# Side-chain edits in a nanobody modelled against a DUF1569 protein

The target was a DUF1569 domain-containing protein from Microscillaceae.

Target sequence: MEIQATPEQREKDKLFLQEGVAQALAKIEASTKPQWGTFEAQEMLEHLADATRKSILKTWDPAREAKPEQTKFKAFFYSEKPFMRDLPNPLFKEGKPPLQNADLEAAKQDLQNAINELIIQCESHPEVEYFHIYAGNMSYTDLLRFHVKHFTHHLTQFGALA

Starting nanobody, numbered sequentially along the chain: QVQLVESGGGLVQAGGSLRLSCAASGYNFDTNGVGWFRQAPGKEREGVAAMYGGGVITLYADSVKGRFTISRDKGKNTVYLQMDSLKPEDTATYYCAALLVGGDIIAVDHWGQGTQVTVSS

Backbone model:
Amino acid sequence: MEIQATPEQREKDKLFLQEGVAQALAKIEASTKPQWGTFEAQEMLEHLADATRKSILKTWDPAREAKPEQTKFKAFFYSEKPFMRDLPNPLFKEGKPPLQNADLEAAKQDLQNAINELIIQCESHPEVEYFHIYAGNMSYTDLLRFHVKHFTHHLTQFGALA
Amino acid sequence: QVQLVESGGGLVQAGGSLRLSCAASGYNFDTNGVGWFRQAPGKEREGVAAMYGGGVITLYADSVKGRFTISRDKGKNTVYLQMDSLKPEDTATYYCAALLVGGDIIAVDHWGQGTQVTVSS
């Protein structure tokens, strides 16, 4: 099954990131262990906040075309299929970045701040697309789809979603 | 369209070795990721090994690390899984898969048909 890029889907994804994530975060404590992988809870939250901020860091040059592999990767955001589990995280081959927040509750607040920053930026500049090294050009709808899937992956990793 | 064809499965005694092959058409292993997965009866399909980044990056499940090796032949657009020191718990259908890799996430784009590996005690 494939998810359609409609205004209704965008509002549903926005609601998940604003309210669904907050509900899931309430189930996570500093001692909560991942069901797979090597993240600690705060490391996972800081990873999500970083990914959220980086996704709007750089605008897409509209004169460029996305590469075919970027378009294929972006199309997966509209699939209901989950990301793969049970292999080591490739990003942490050389170690995980140091924590930036004082504690887990500060990391939860920072993640919610990052989500709000993304929403404000995209809604203030609706025609702007952003650069993603793997997915190419990212509209607001594409960003929301990506972050819903990415957050779902990691929140499920910590038992906070069904 | 993308087609992935596994071969090299069979029956082997515990402690033995097998080499699986995955030949691709419509998919370039040099620019895209590839993985091996397995599914034992009554269990969910699980990742075994992956290769991406032009062959520079390899990943292995803990259960096979040190026993299995993923490799490729650039000239034949073929990926291999060398399986050594085989155990009965390695018995499964083994699948080759085309991977989409983006940072910390991996998705399967296409599956092969699978090849059976049976390890007798």

Every structure and binding outcome described here was computed, and none was measured.

## G103F

In the nanobody's CDR3, G103 only grazed target residues P90, L91 and Y134. Replacing it with phenylalanine was predicted to loosen the hold on the target greatly. The mutant could not be placed reliably on the target. Glycine allows tight turns and close approaches, and a ring may have interfered with either.

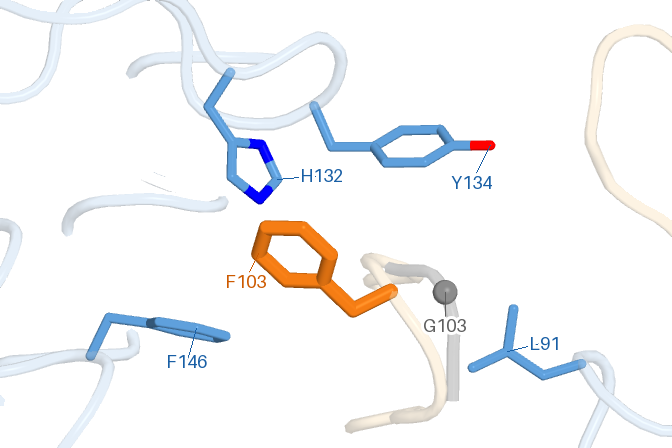
The G103F edit near target L91, H132, Y134 and F146, with the old side chain in gray, the new one in orange and target residues in blue. Here and below, any dashes link polar atoms that lie close in one sampled model; the text goes by what most predictions agree on, which may be fewer bonds.

## G102R

The neighbouring glycine, G102, made only glancing contact with target F73 and Y134. According to the prediction, G102R probably impaired binding severely. No dependable binding arrangement emerged, perhaps because a long, charged side chain fitted poorly beside these aromatic residues, or because the loop needed the flexibility of glycine.

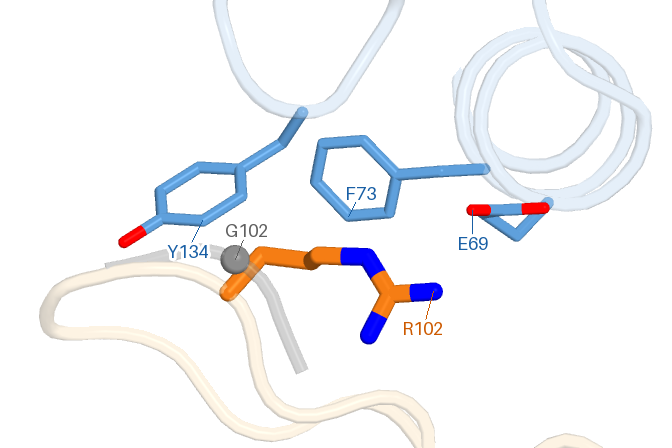
The G102R edit with target E69, F73 and Y134.

## L100D+D104T+I105Y

These edits all fell in CDR3. L100 lay against target K72 and F73, D104 hydrogen-bonded to target H47, H150 and H154, and I105 rested on target F73 and F83. Next to the parent sequence, still the starting nanobody, the mutant was predicted to bind far worse, and its position on the target was uncertain. It had put a charge at a hydrophobic contact, removed the carboxylate facing the histidines and enlarged residue 105, any of which could have been responsible.

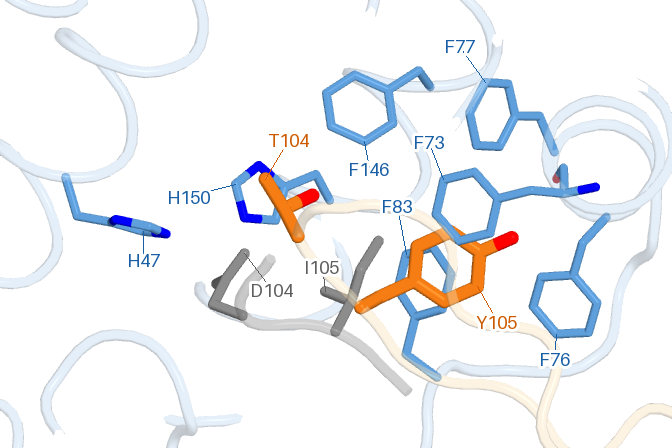
D104T and I105Y, overlaid on the parent pose, with target residues including H47, F73, F83 and H150.

## Y52V+D104M+A107G

Y52 in CDR2 leaned on target P90, while in CDR3 D104 engaged the target's histidines and A107 nestled against target F76 and F83. With all three replaced, the modelled hold was much looser, and no credible complex was obtained. Methionine cannot reproduce the hydrogen bonding of aspartate, and the other edits both removed contact surface, but their effects could not be separated.

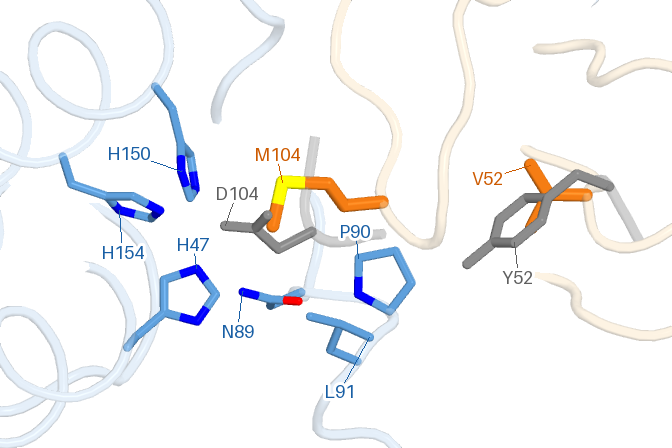
D104M and Y52V, overlaid on the parent pose, with target residues including H47, P90, H150 and H154.

## V56Y+D104N+I105F

V56 in CDR2 just brushed target K93, whereas D104 and I105 sat against the target's histidines and phenylalanines, respectively. In the model, V56Y+D104N+I105F probably impaired binding. The mutant's placement was again unreliable. Asparagine keeps roughly the shape of aspartate without its charge, so the charge may have mattered, although the two added rings could also explain the loss.

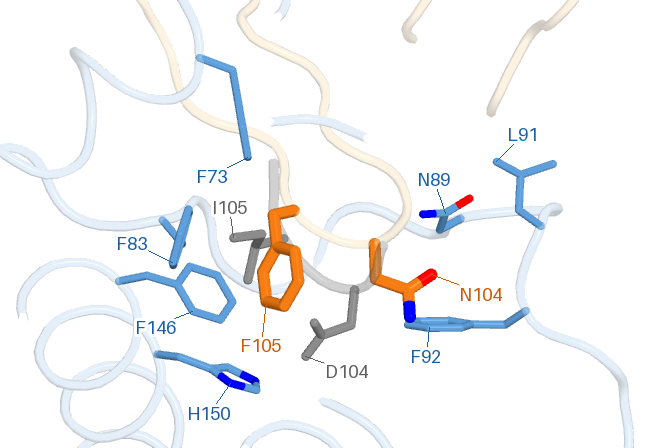
D104N and I105F among target residues including F73, F83, F146 and H150.

## D109V

D109, late in CDR3, formed a salt bridge with target K72. Compared with the parent sequence, the D109V mutant was expected to bind worse. The valine found no lasting partner, and an added contact between binder A107 and target F73 did not make up the difference. Loss of the charge pair was the likely cause.

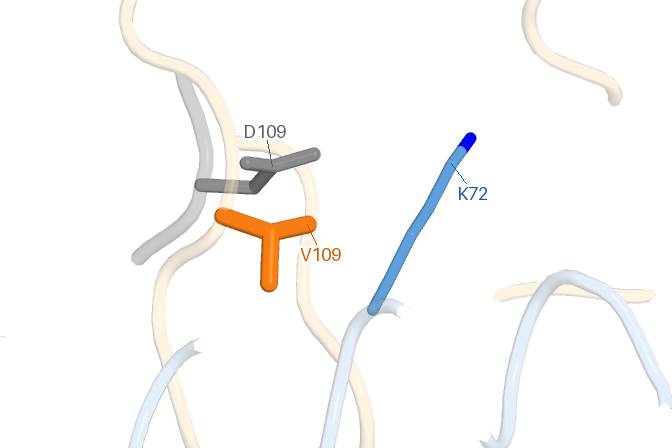
The D109V edit beside target K72.

## I105V

This edit removed a single carbon from the CDR3 isoleucine that touched target F73 and F83. The predicted effect was a tighter hold, and the mutant became the parent sequence. V105 still met target F83 but exchanged F73 for H153, while binder V108 gained contact with target M84. A smaller side chain with the same branching may have let the loop settle more closely.

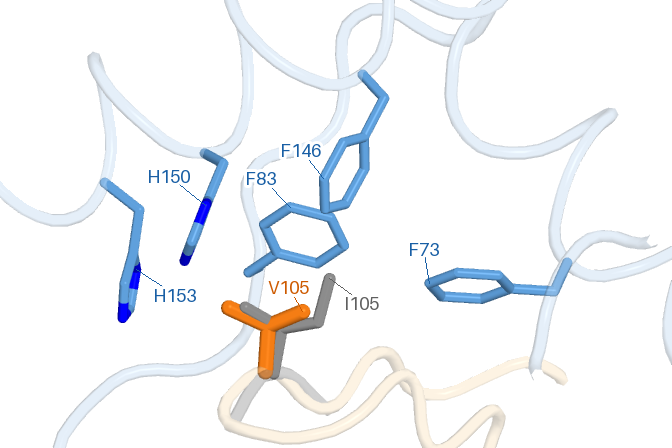
The I105V edit with target F73, F83, F146, H150 and H153.

## G103P

In the new parent sequence, G103 skimmed target N89, P90, L91 and Y134. The calculation indicated that G103P probably weakened binding. The proline did rest against target Y134, and binder L100 reached target F76, so added contact was not enough. Proline restricts the backbone and lacks an amide hydrogen, either of which could have disturbed the turn.

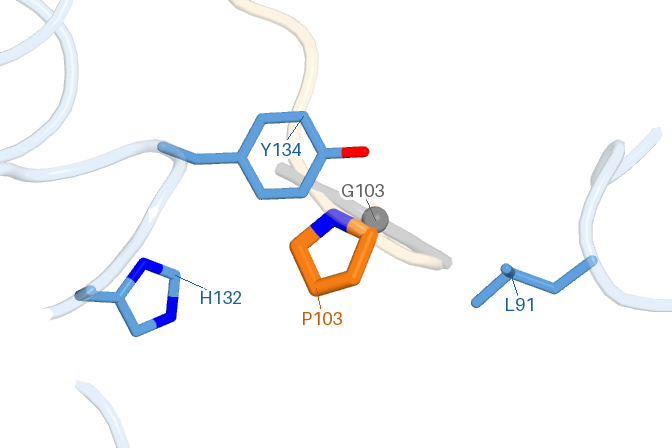
The G103P edit near target L91, H132 and Y134.

## F29S

F29 in CDR1 had no consistent contact with the target. Relative to the parent sequence, the F29S mutant was predicted to bind about equally well, and it was not retained. The serine was also out of contact, suggesting that this position contributed little in the pose then adopted.

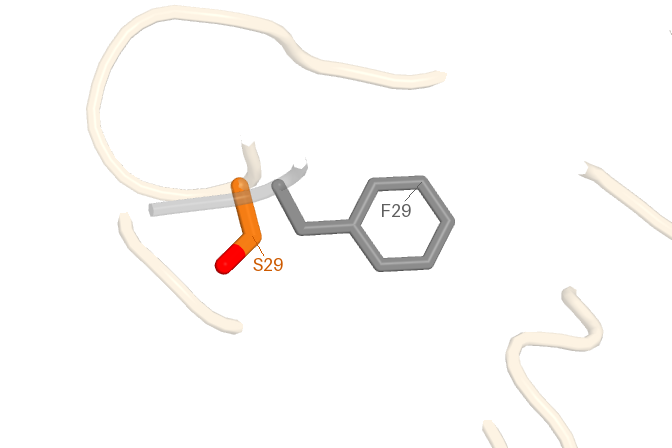
The F29S edit, with no target residue near enough to be drawn.

## L100I

L100 in CDR3 rested against target K72 and F73. Exchanging it for isoleucine left the computed hold neither clearly tighter nor looser, and leucine was kept. I100 preserved those contacts and added target F76, while binder V105 also met target F73. The site appeared to accept either isomer, as might be expected of hydrophobic side chains of equal size.

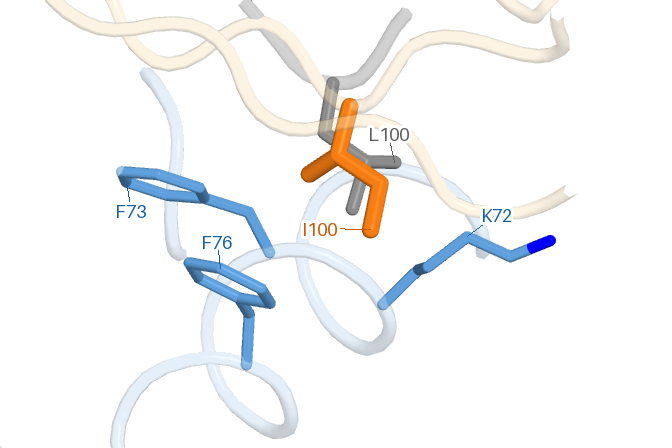
The L100I edit with target K72, F73 and F76.

## N28T+T31I+G53L

N28 and T31 in CDR1 and G53 in CDR2 all lacked a regular partner on the target. Together, the edits probably improved binding in the model, and all three entered the parent sequence.

The nanobody shifted on the target. T28 hydrogen-bonded to target E69, I31 lay along target K67, E69, Q70 and Y134, and L53 met target I133 and Y134. Backbone hydrogen bonds also linked binder residues 30 to 32 with target E69, although this brought binder D30 near a like charge. Binder L59 lost target P88 and P90, and binder L100 lost target K72. Fuller use of CDR1 and CDR2 plausibly outweighed these costs, but no individual edit could be credited.

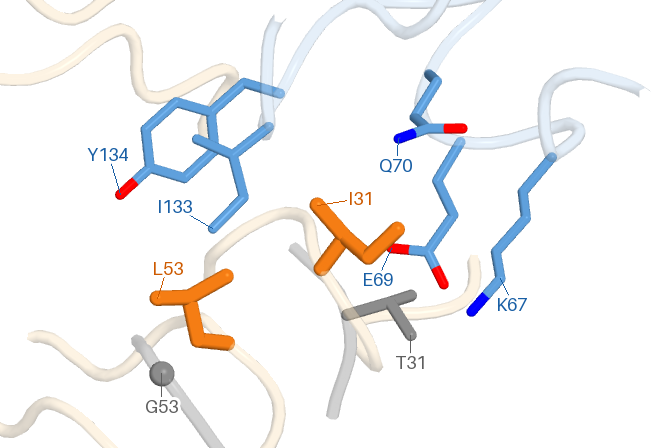
T31I and G53L with target K67, E69, Q70, I133 and Y134.

## N32V+L100G+D104Y

N32 in CDR1 now had a backbone hydrogen bond with target E69. In CDR3, L100 touched target F73 and F76, and D104 still bonded to the target's histidines. Against the parent sequence, this mutant was predicted to bind much worse, and it yielded no trustworthy pose. Removing the leucine side chain and forcing a ring into the histidine site were both plausible causes, and a contribution from N32V could not be excluded.

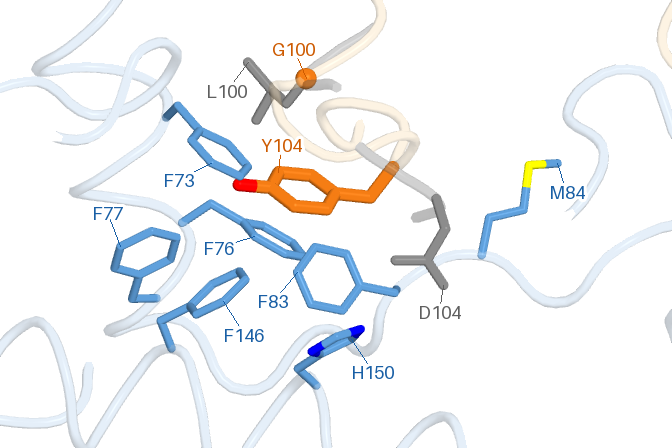
D104Y and L100G, overlaid on the parent pose, with target residues including F73, F76, F83 and H150.

## G103Y

G103 at this stage lay in faint contact with target F92 and Y134. Changing it to tyrosine made the modelled hold far looser. Y103 reached target H132, but binder Y52 and L59 parted from target F92, and framework E46 lost its hydrogen bond to target N89. Since phenylalanine and proline had also fared poorly, the position seemed to need the small size or backbone freedom of glycine.

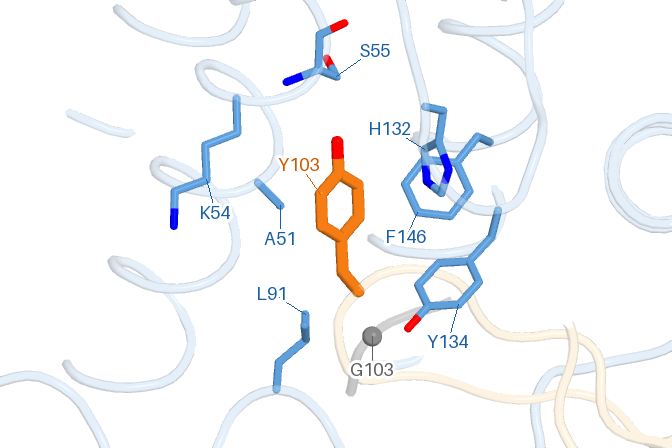
The G103Y edit among target residues including L91, H132, Y134 and F146.

## Y27R+L53F+L100I

Y27 in CDR1 lightly touched target K72, L53 in CDR2 lay against target I133 and Y134, and L100 in CDR3 met target F73 and F76. As computed, this combination probably impaired binding.

The pose moved, leaving R27 without a stable contact, F53 on target L91 and I100 on target K72, F73 and F76. Binder Y52 and L59 gained target P90 and binder G103 bonded to target N89, but binder T28 and D30 lost their hydrogen bonds to target E69. L100I alone had been neutral in an earlier parent, so suspicion fell mainly on the other edits, such as the placing of arginine near the target's lysine.

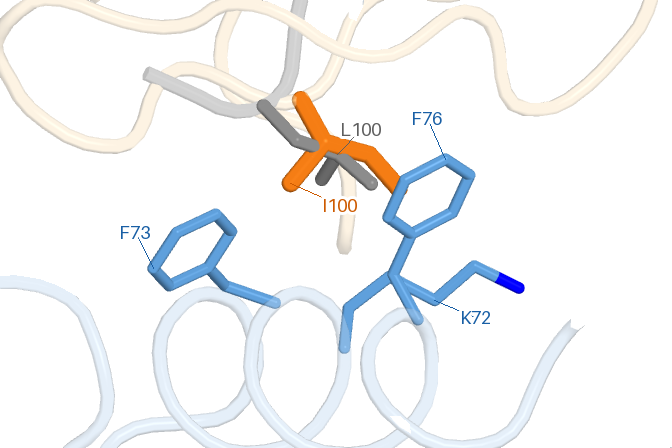
The L100I edit of this mutant with target K72, F73 and F76.

## L99G

L99 in CDR3 rested on target F92. Next to the parent sequence, the L99G mutant was expected to bind far worse, and it could not be positioned with any certainty. Glycine removed a hydrophobic contact and may also have left the base of the loop too mobile to present the residues beyond it.

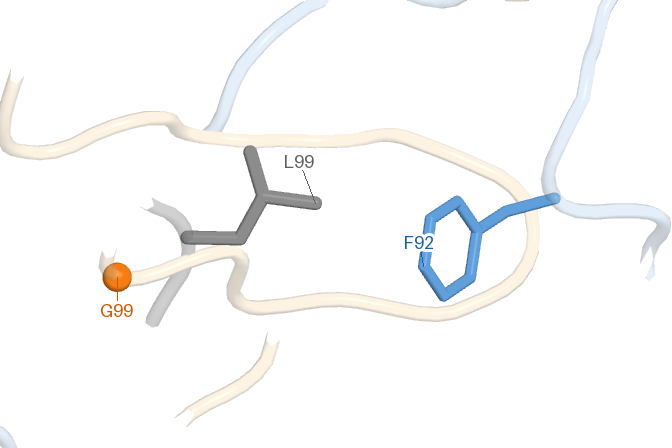
L99G, overlaid on the parent pose, with target F92.

## G33N

G33 in CDR1 made no persistent contact with the target. With asparagine in its place, the predicted hold was tighter, and the edit joined the parent sequence. N33 had no regular target partner either, but the pose shifted. Binder F29 came to lie on target P68, E69 and K72, while binder T28 and D30 gave up their hydrogen bonds to E69, and D30 was no longer close to that like charge. The effect was presumably indirect, perhaps through the shape of CDR1.

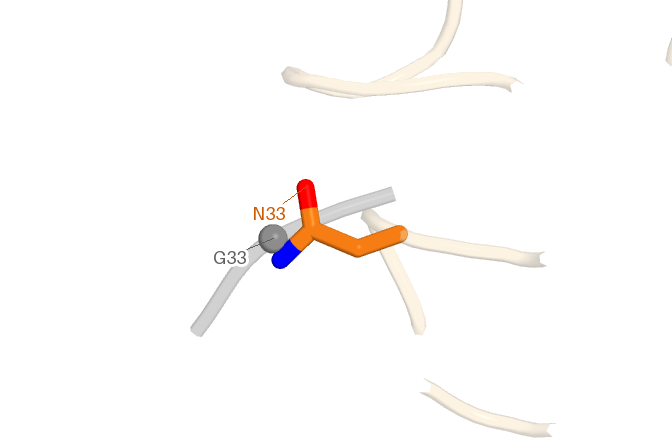
The G33N edit, with no target residue within drawing distance.

## A107L

The methyl group of A107 in CDR3 sat among target F73, F76 and F83. By prediction, A107L probably impaired binding to a large degree. Leucine touched the same rings, and binder Y52 and L99 gained target P88 and L87, respectively. However, binder Y27 lost target K72, and binder F29 lost target P68 and E69. The larger side chain may have overfilled the site and levered CDR1 away.

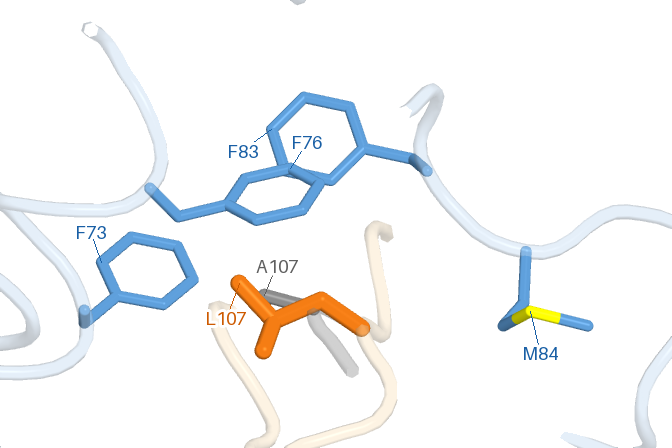
The A107L edit with target F73, F76, F83 and M84.

## Y52F

Y52 in CDR2 lay against target P90 and L91. Compared with the parent sequence, the Y52F mutant was predicted to bind about as well, and tyrosine was kept. Phenylalanine preserved both contacts, which suggested that the hydroxyl group added little.

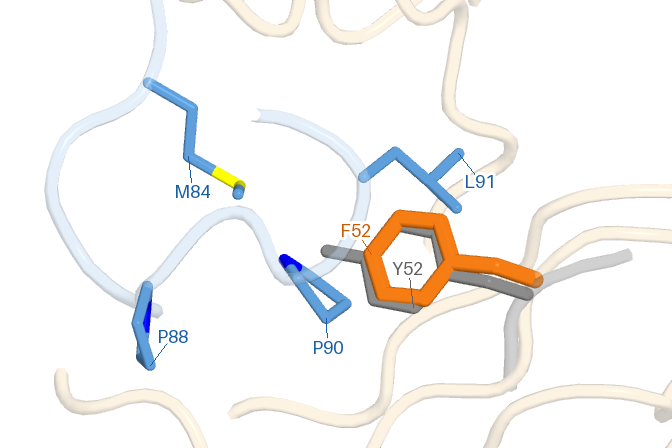
The Y52F edit with target M84, P88, P90 and L91.

## N28T+T31I+G33N+G53L+I105V

The best design carried these five edits. It was predicted to bind far better than the starting nanobody, with a confidently modelled interface.

Final sequence: QVQLVESGGGLVQAGGSLRLSCAASGYTFDINNVGWFRQAPGKEREGVAAMYLGGVITLYADSVKGRFTISRDKGKNTVYLQMDSLKPEDTATYYCAALLVGGDVIAVDHWGQGTQVTVSS

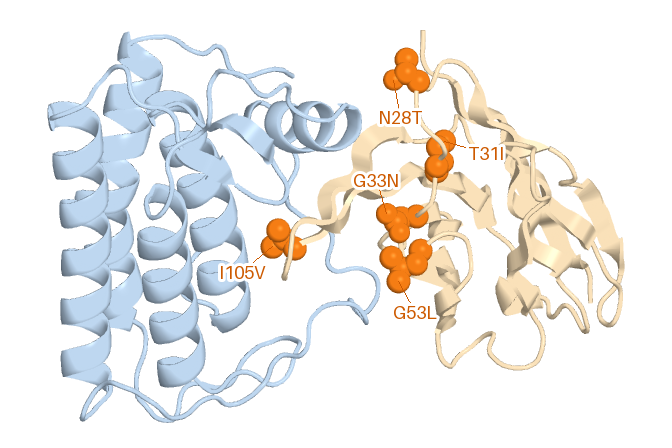
The whole final complex, with the target in pale blue, the binder in pale orange and side chains that differ from the start as orange spheres.

## Preferences of the target

The predictions favored an interface centred on CDR3. Binder D104 hydrogen-bonded to target H47, H150 and H154, and every mutant lacking it fared worse, although it was never edited alone. An acidic side chain at binder position 109 was favored opposite target K72. The target's F73, F76 and F83 suited modest hydrophobic residues on the binder: leucine or isoleucine at 100, valine at 105 and alanine at 107. Leucine at 99 and glycine at 102 and 103 were preferred to the replacements tried.

The target loop from M84 to F92 supplied much of the remaining surface. Binder I106 paired backbone to backbone with target M84, and binder G103 and D104 made backbone hydrogen bonds to target N89. In CDR2, either tyrosine or phenylalanine at 52 suited target P90 and L91, supported by L53, I57 and L59. From the framework, F37 met target M84 and D86, and R45 formed a salt bridge with D86.

In CDR1, the predictions favored asparagine at 33, with Y27 against target K72 and F29 against target P68, E69 and K72. The earlier tolerance of F29S therefore need not apply to the final pose. Overall, the predictions argued against adding bulk at binder positions 102, 103 and 107, stripping the side chain from 99, or removing the charge at 109 and, less certainly, at 104.